# A nanobody against the helical face of FliJ

A site made of helices poses a particular chemical problem. Its backbone is largely occupied with its own hydrogen bonds, so a binder has to recognize mostly side chains, which here are a mixture of acidic, basic, neutral polar and aliphatic groups. The target is the flagellar protein FliJ from Pseudomonadota, and the binder is a nanobody (VHH).

Target sequence: MNELPERRVLLARMEVAQAETQRHLGIIERQIAARAERLTITDRAKRRHHGRGASNWTNADERLFQEHVAELTLARRVEIDALTRKLERQDQAIAEFRSRQHAYAAWRSAAEAPGSSGCERNVRTLGADEEGSPV

Starting nanobody: EVQLVESGGGLVQPGGSLTLSCAASGSTIRYKIMAWYRQAPGKKRELVAGITRDGNTNYMDSVKGRFTISRDNAKNSVYLQMNSLRAEDTAVYYCAASNGLSPFGPPDYWGQGTLVTVSS

Computed backbone of the complex, before any changes:
């Protein structure tokens, strides 16, 4: 349905703000993963005995990596939690805004329909449905 | 703030199957890590399975191949399919949610739990 240009601008601003929040969380996630990987590689090197070829990433490496991720995530939980909660609020606000746009568009389509079964609440055929609105 | 409600627990014979459901309300689970924990009498609560926001899963060793965690963000729900149940699987099962980035960190939200009894 058609929507007012101002509503499109407002929705676009909300979506940009959410994308910025997602990008911020993604940066933190990558920083943690990169550091966890480096710590895991360092631990491998300390445990790697000379003369053995480096193998691929093992199940033990993956477990150690996930332990490092958990530690680093815990150290930054206040920041991560705040961003995650912000994403949830932004998601809800966007959903509510879109819901109001659909309701508005549906109302406009019914009001623009020429006298068909629209506005069953207070509608008469030609022009009598308009008014009576208390506010 | 998310509220979690588990269902689907009950009494089952060894080798049987159950599906646990976790319905979330108050907030979307889309950006959360979701997990199932269990606590047998006299034992500490332990992580059974986790699922990241991107759908990556992890399982404790004793349930791998038998249990499957899944999420349905559109229904705001998480599931645990439990197959080939054993007496050792008897516990209260809890749905949990976390705002963190790892299923191995402490959860932020807990459900009330649902009892699963595997009776030989």
């Amino acid at each position: 349905m058609n929507e007012l240009p101002e509503r499109r601008v407002l929705l676009a601003r909300m979506e940009v703000a959410q994308a910025e929040t997602q990008r911020h969380l993604g940066i933190i996630e990558r920083q943690i993963a990169a550091r966890a990987e480096r710590l895991t590689i360092t631990d491998r090197a300390k445990r790697r005995h000379h003369g053995r070829g480096a193998s691929n990433w093992t199940n033990a490496d993956e477990r150690l990596f996930q332990e490092h991720v958990a530690e680093l995530t815990l150290a930054r939980r206040v920041e991560i939690d705040a961003l995650t909660r912000k994403l949830e609020r932004q998601d809800q606000a966007i959903a509510e805004f879109r819901s109001r746009q659909h309701a508005y568009a549906a109302w406009r389509s019914a009001a623009e329909a020429p006298g068909s079964s629209g506005c069953e609440r207070n509608v008469r055929t030609l022009g009598a449905d308009e008014e009576g609105s208390p506010v | 703030e998310v509220q979690l409600v588990e269902s689907g627990g009950g009494l089952v014979q060894p080798g049987g199957s159950l599906t646990l459901s976790c319905a979330a309300s108050g907030s979307t689970i889309r950006y959360k890590i979701m997990a199932w924990y269990r606590q047998a009498p006299g034992k500490k609560r332990e992580l059974v399975a986790g699922i990241t926001r991107d759908g990556n899963t992890n399982y404790m060793d004793s349930v791998k191949g038998r249990f499957t965690i899944s999420r349905d963000n559109a229904k705001n729900s998480v599931y645990l399919q439990m197959n080939s149940l054993r007496a050792e699987d008897t516990a209260v099962y809890y749905c949990a949610a976390s705002n963190g980035l790892s299923p191995f960190g402490p959860p932020d939200y807990w459900g009330q739990g649902t009892l699963v009894t595997v009776s030989s």

Every structure here is predicted, and every statement about binding is inferred from those structures without measurement. Residues are numbered sequentially along each chain, with no antibody numbering scheme. Each mutant is compared with the baseline, the best design up to that point.

## CDR1 and the middle of CDR3

Y31N, in the binder's CDR1 loop, is computed to be unfavorable. The tyrosine hydrogen-bonds to target Q18 and D91 and lies against L87, E88 and D91. With asparagine, the complex cannot be modelled reliably. The short amide probably cannot supply both the reach and the surface of the ring, and Y31 stays.

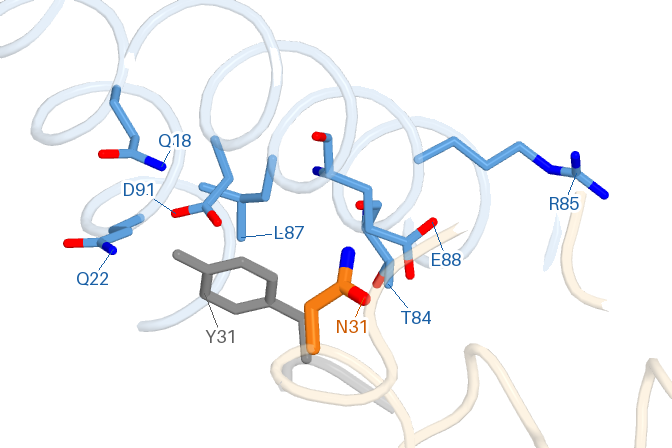
Y31N is overlaid on the earlier pose near target Q18, L87, E88 and D91, with the old side chain gray, the new one orange and target residues blue. The close-ups each come from a single predicted structure, whose polar contacts are dashed; the discussion ignores those that don't recur across predictions.

L101F, in CDR3, comes out far ahead in the prediction and becomes the baseline. Leucine touches target E29, T73 and I80; phenylalanine keeps these and also reaches L25 and I32. The larger ring appears to cover this mostly nonpolar patch more fully. The gain comes despite losses elsewhere, including the salt bridge from binder R30 to target D91.

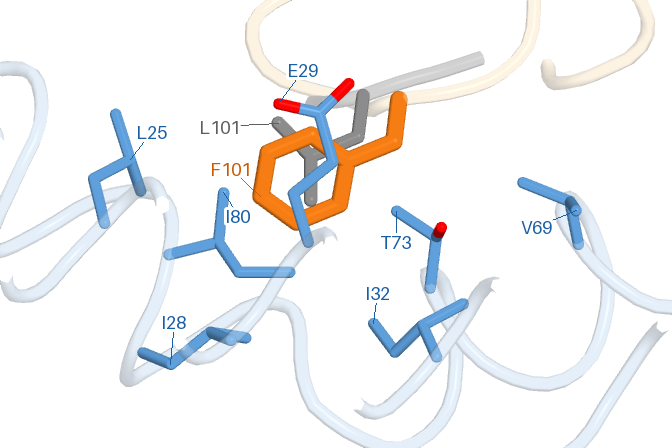
L101F is shown among target L25, E29, I32, T73 and I80.

## CDR2 and the length of CDR3

D54H/F104Y is computed to be favorable, and both mutations join F101 in the baseline. In CDR2, D54 has no steady partner, whereas histidine hydrogen-bonds to target E29. In CDR3, tyrosine keeps the phenylalanine's contact with target Q66 and adds R63. The salt bridge of binder R30 also returns. Replacing an acid near a glutamate makes chemical sense, but this mutant alone cannot divide the credit.

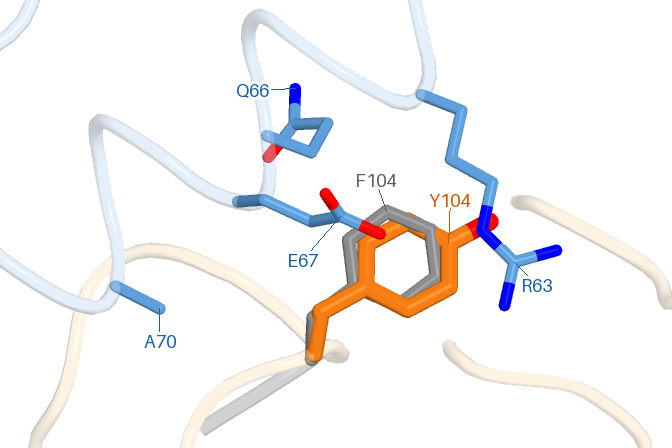
F104Y is shown beside target R63, Q66, E67 and A70.

The reversion F101L comes out behind in the prediction. In this baseline the ring rests on target L25, E29, I32 and I80, and leucine gives up L25 and I32 while picking up T73. Binder S102 also loses its hydrogen bonds to target Q66, and binder Y104 leaves target R63. The ring, which is retained, may therefore help position the rest of the loop.

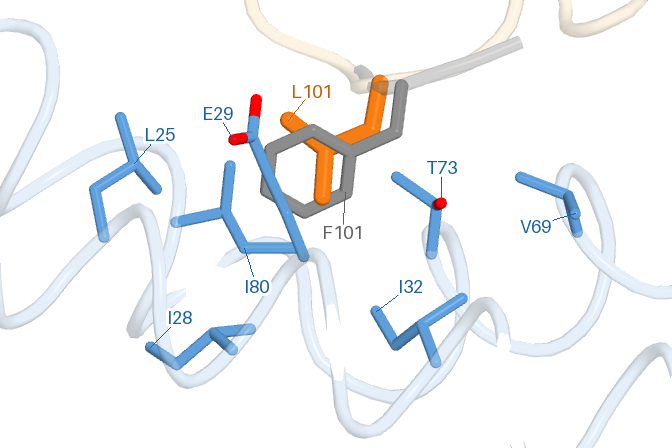
F101L is shown with target L25, E29, I32, T73 and I80.

P106G, further along CDR3, is computed to be about neutral. Proline only grazes target R77, and glycine has no lasting contact. Neither the added flexibility nor a lost hydrogen bond from binder S27 to target E88 seems to matter much. The baseline keeps proline.

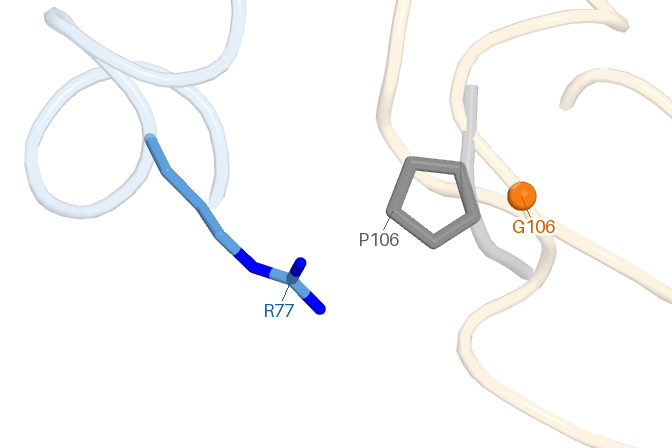
P106G is shown next to target R77.

G100L/Y104A falls far behind in the prediction and is discarded. In the baseline, binder G100 brushes target T73 and Y104 lies against target R63 and Q66. The mutant yields no trustworthy placement. Leucine may crowd the loop, and alanine removes an aromatic surface, but the two effects cannot be separated.

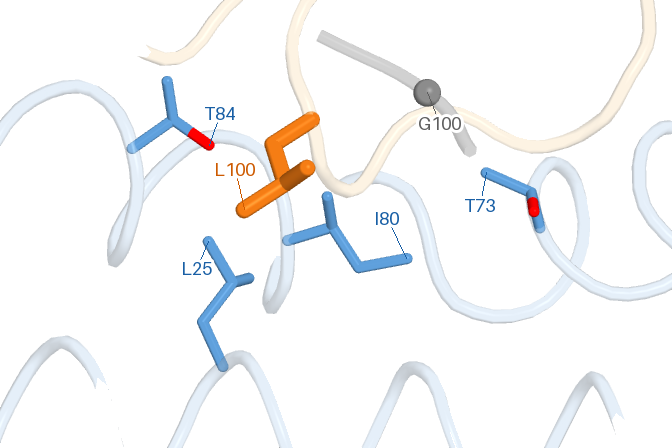
G100L is overlaid on the earlier pose near target L25, T73, I80 and T84.

F101L/Y104R is computed to be unfavorable and is not adopted. Leucine fails to reach target I32, while arginine keeps target Q66 but not R63, a like charge. Binder S102 loses its hydrogen bonds, and new ones from binder N99 and Y109 to target T84 and R85 do not make up the difference. Since F101L alone fares similarly, arginine carries no clear extra cost.

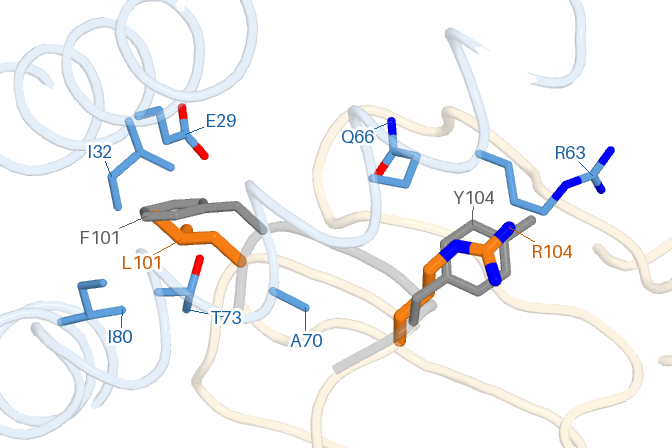
F101L/Y104R is shown with target E29, I32, R63, Q66 and I80.

## The two ends of the site and the patch between them

K32R, in CDR1, comes out behind in the prediction, so lysine stays. Either residue forms a salt bridge with target E88, but with arginine, binder T28 and Y31 no longer lie against that glutamate. The bulkier guanidinium group may preserve the charge pair while disturbing the fit around it.

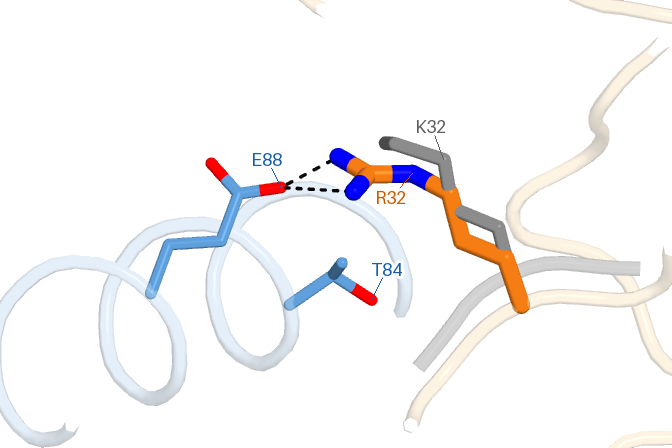
K32R is shown beside target T84 and E88.

For S102A/Y104P, the computed result is strongly unfavorable, and neither mutation is kept. Serine hydrogen-bonds to the backbone and side chain of target Q66 and touches V69 and A70; alanine, lacking the hydroxyl, retains only V69. Proline keeps none of the tyrosine's contacts and restricts the backbone. Together they appear to loosen this end of the interface.

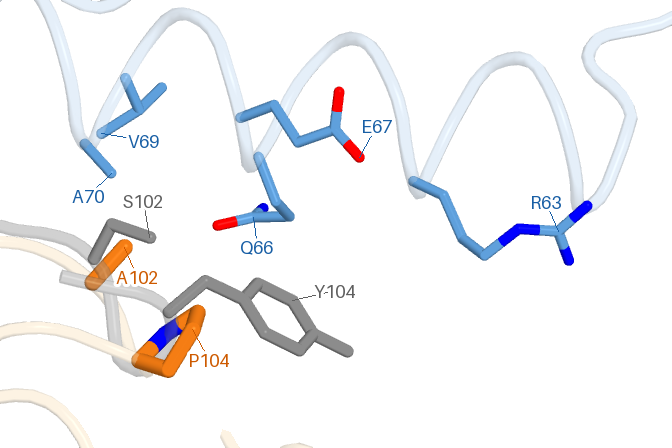
S102A/Y104P is shown with target R63, Q66, V69 and A70.

Y31N/F101Q comes out far behind in the prediction and is set aside. It removes the ring beside target L87 and D91 along with the ring on target L25, I32 and I80, and no dependable model of the complex results. Y31N is already unfavorable in the starting design, and a polar glutamine on the aliphatic patch plausibly adds to the damage.

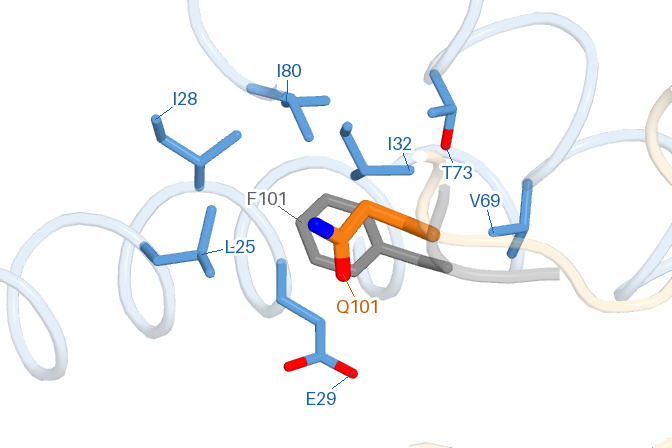
F101Q is overlaid on the earlier pose among target L25, E29, I32 and I80.

F101L/Y104G is computed to be strongly unfavorable, leaving the baseline unchanged. Leucine again misses target L25 and I32, glycine leaves target R63 and Q66, and binder S102 loses part of its hold. The setback exceeds that of F101L alone, which suggests that a substantial side chain at binder position 104 matters, through packing or by limiting loop motion.

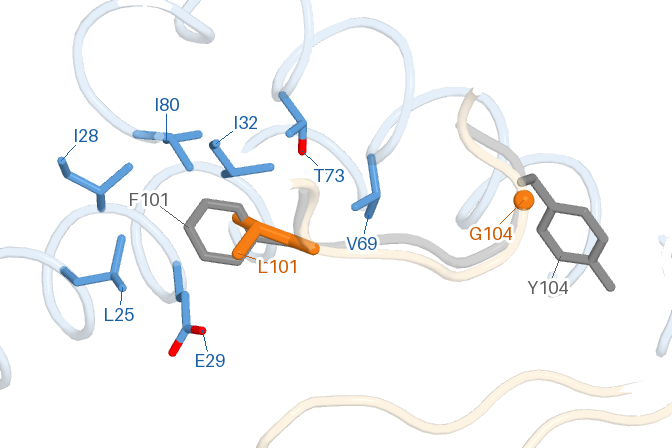
The F101L/Y104G mutant is shown around target L25, E29, I32, T73 and I80.

## Polar contacts and loop shape across the CDRs

The double reversion H54D/F101L lands far behind in the prediction and is dropped. Beyond leucine's loss of target L25 and I32, the histidine's hydrogen bond to target E29 gives way to an aspartate close to that same carboxylate. As F101L alone costs less, position 54 appears to contribute, through the lost bond, charge repulsion or both.

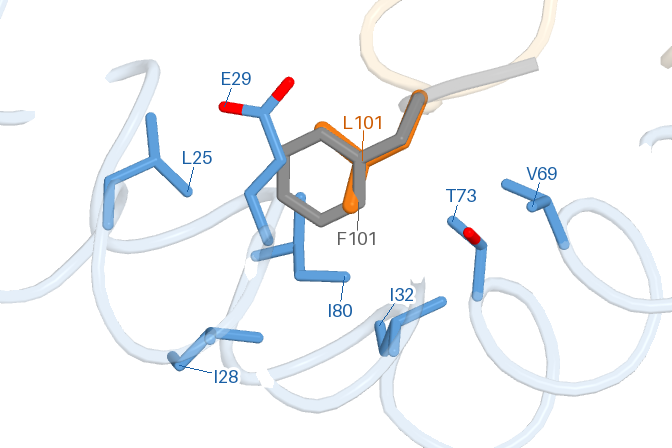
F101L, from H54D/F101L, is shown with target L25, E29, I32 and I80.

Y31L/P103S is computed to be strongly unfavorable and is not retained. The nanobody adopts a different pose, in which leucine has no stable contact to replace the tyrosine's bonds to target Q18 and D91. In CDR3, P103 only skims target Q66, while S103 makes a backbone hydrogen bond with target R77. That new bond belongs to a rearranged complex and says little about the original site.

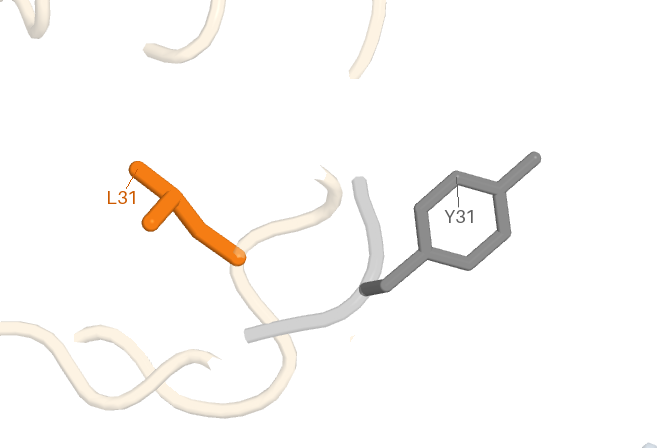
Y31L is shown with the old binder overlaid on the new pose.

With T28Y/S102D, the design comes out far behind in the prediction, and the baseline stands. In CDR1, tyrosine keeps the threonine's contact with target E88 and adds D91. Aspartate touches target A70 but loses V69 and the hydrogen bonds to Q66, and the pose shifts. A carboxylate cannot donate a hydrogen bond as serine does, a plausible cause, although T28Y may share the responsibility.

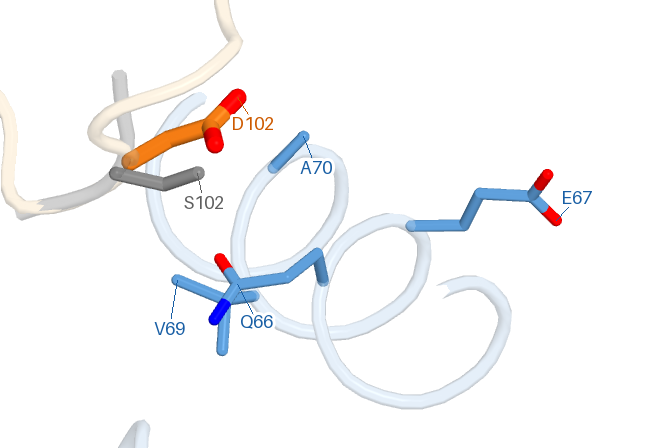
S102D is shown beside target Q66, E67, V69 and A70.

H54G/F101L is computed to be strongly unfavorable and goes no further. Glycine gives up the bond to target E29, and leucine gives up target L25 and I32. This mutant introduces no negative charge, yet it too fares worse than F101L alone. Histidine therefore seems to offer more than relief from repulsion, though glycine's flexibility may also count.

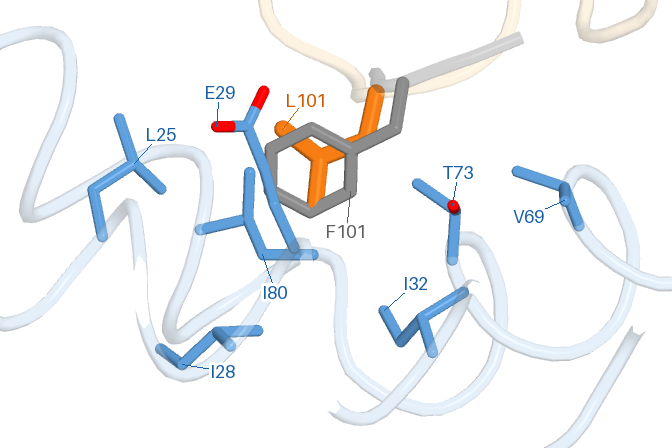
F101L, from H54G/F101L, is shown with target L25, E29, I32 and I80.

## Individual side chains of CDR3

P103T comes out about level in the prediction. Proline's glancing contact with target Q66 disappears, and threonine finds no steady partner. Like position 106, this binder position seems to contribute little directly. Proline remains in the baseline.

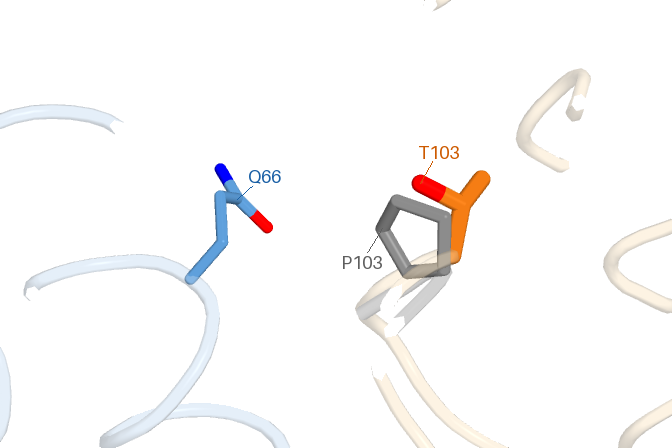
P103T is shown next to target Q66.

F101M is computed to be unfavorable, so phenylalanine stays. Methionine reaches target L25, E29, T73 and I80 but, like leucine, misses I32. Hydrophobicity alone is apparently insufficient, and a broad, rigid ring seems to suit the patch better than a flexible chain.

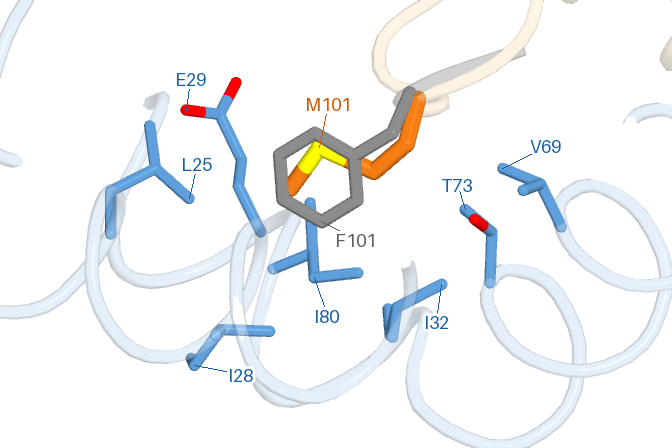
F101M is shown among target L25, E29, I32, T73 and I80.

N99A comes out behind in the prediction and is not carried forward. Alanine still touches target T84 but cannot make the asparagine's hydrogen bond to D81, and binder Y31 loses contact with target E88. The amide is the likely source of asparagine's advantage.

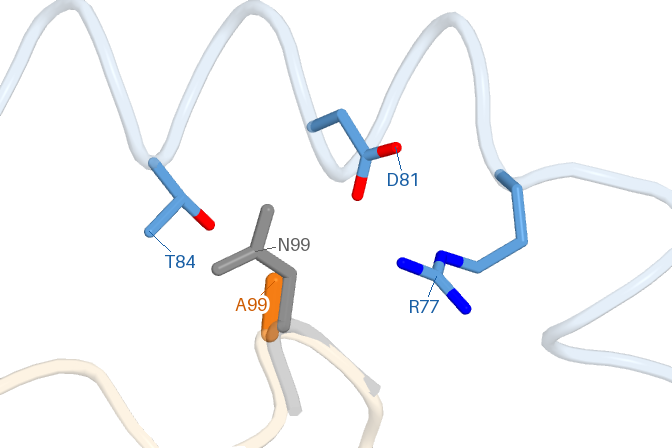
N99A is shown with target R77, D81 and T84.

## The interface as a whole

The best design is D54H/L101F/F104Y. It comes out far ahead of the starting nanobody in the prediction, and its interface is modelled with moderate confidence.

Final nanobody: EVQLVESGGGLVQPGGSLTLSCAASGSTIRYKIMAWYRQAPGKKRELVAGITRHGNTNYMDSVKGRFTISRDNAKNSVYLQMNSLRAEDTAVYYCAASNGFSPYGPPDYWGQGTLVTVSS

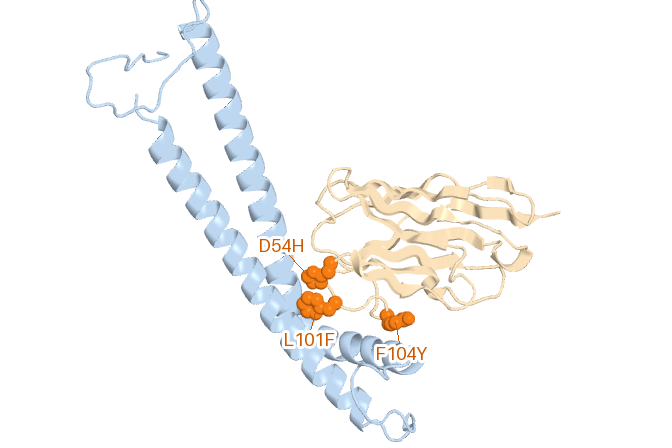
The whole final complex is shown with the target pale blue, the binder pale orange and the side chains of D54H/L101F/F104Y as orange spheres.

The predictions favor a binder with an aromatic center and hydrogen-bonding groups on either side. At the center, phenylalanine at binder position 101 covers target L25, I32 and I80. Nearby, histidine at 54 and asparagine at 99 bond to the target acids E29 and D81. At one end, tyrosine at 31 spans target Q18 and D91, and lysine at 32 pairs with target E88. At the other, a large side chain such as tyrosine at 104 lies on target R63 and Q66, and serine at 102 bonds to Q66, although the case for serine rests on double mutants.

The predictions disfavor aliphatic replacements for the ring at binder position 101, aspartate or glycine at 54, and removal of the bulk at 104, the ring at 31 or the amide at 99. Even arginine for lysine at 32 has a computed cost. The prolines at 103 and 106 leave more freedom, tolerating threonine and glycine respectively with no predicted gain.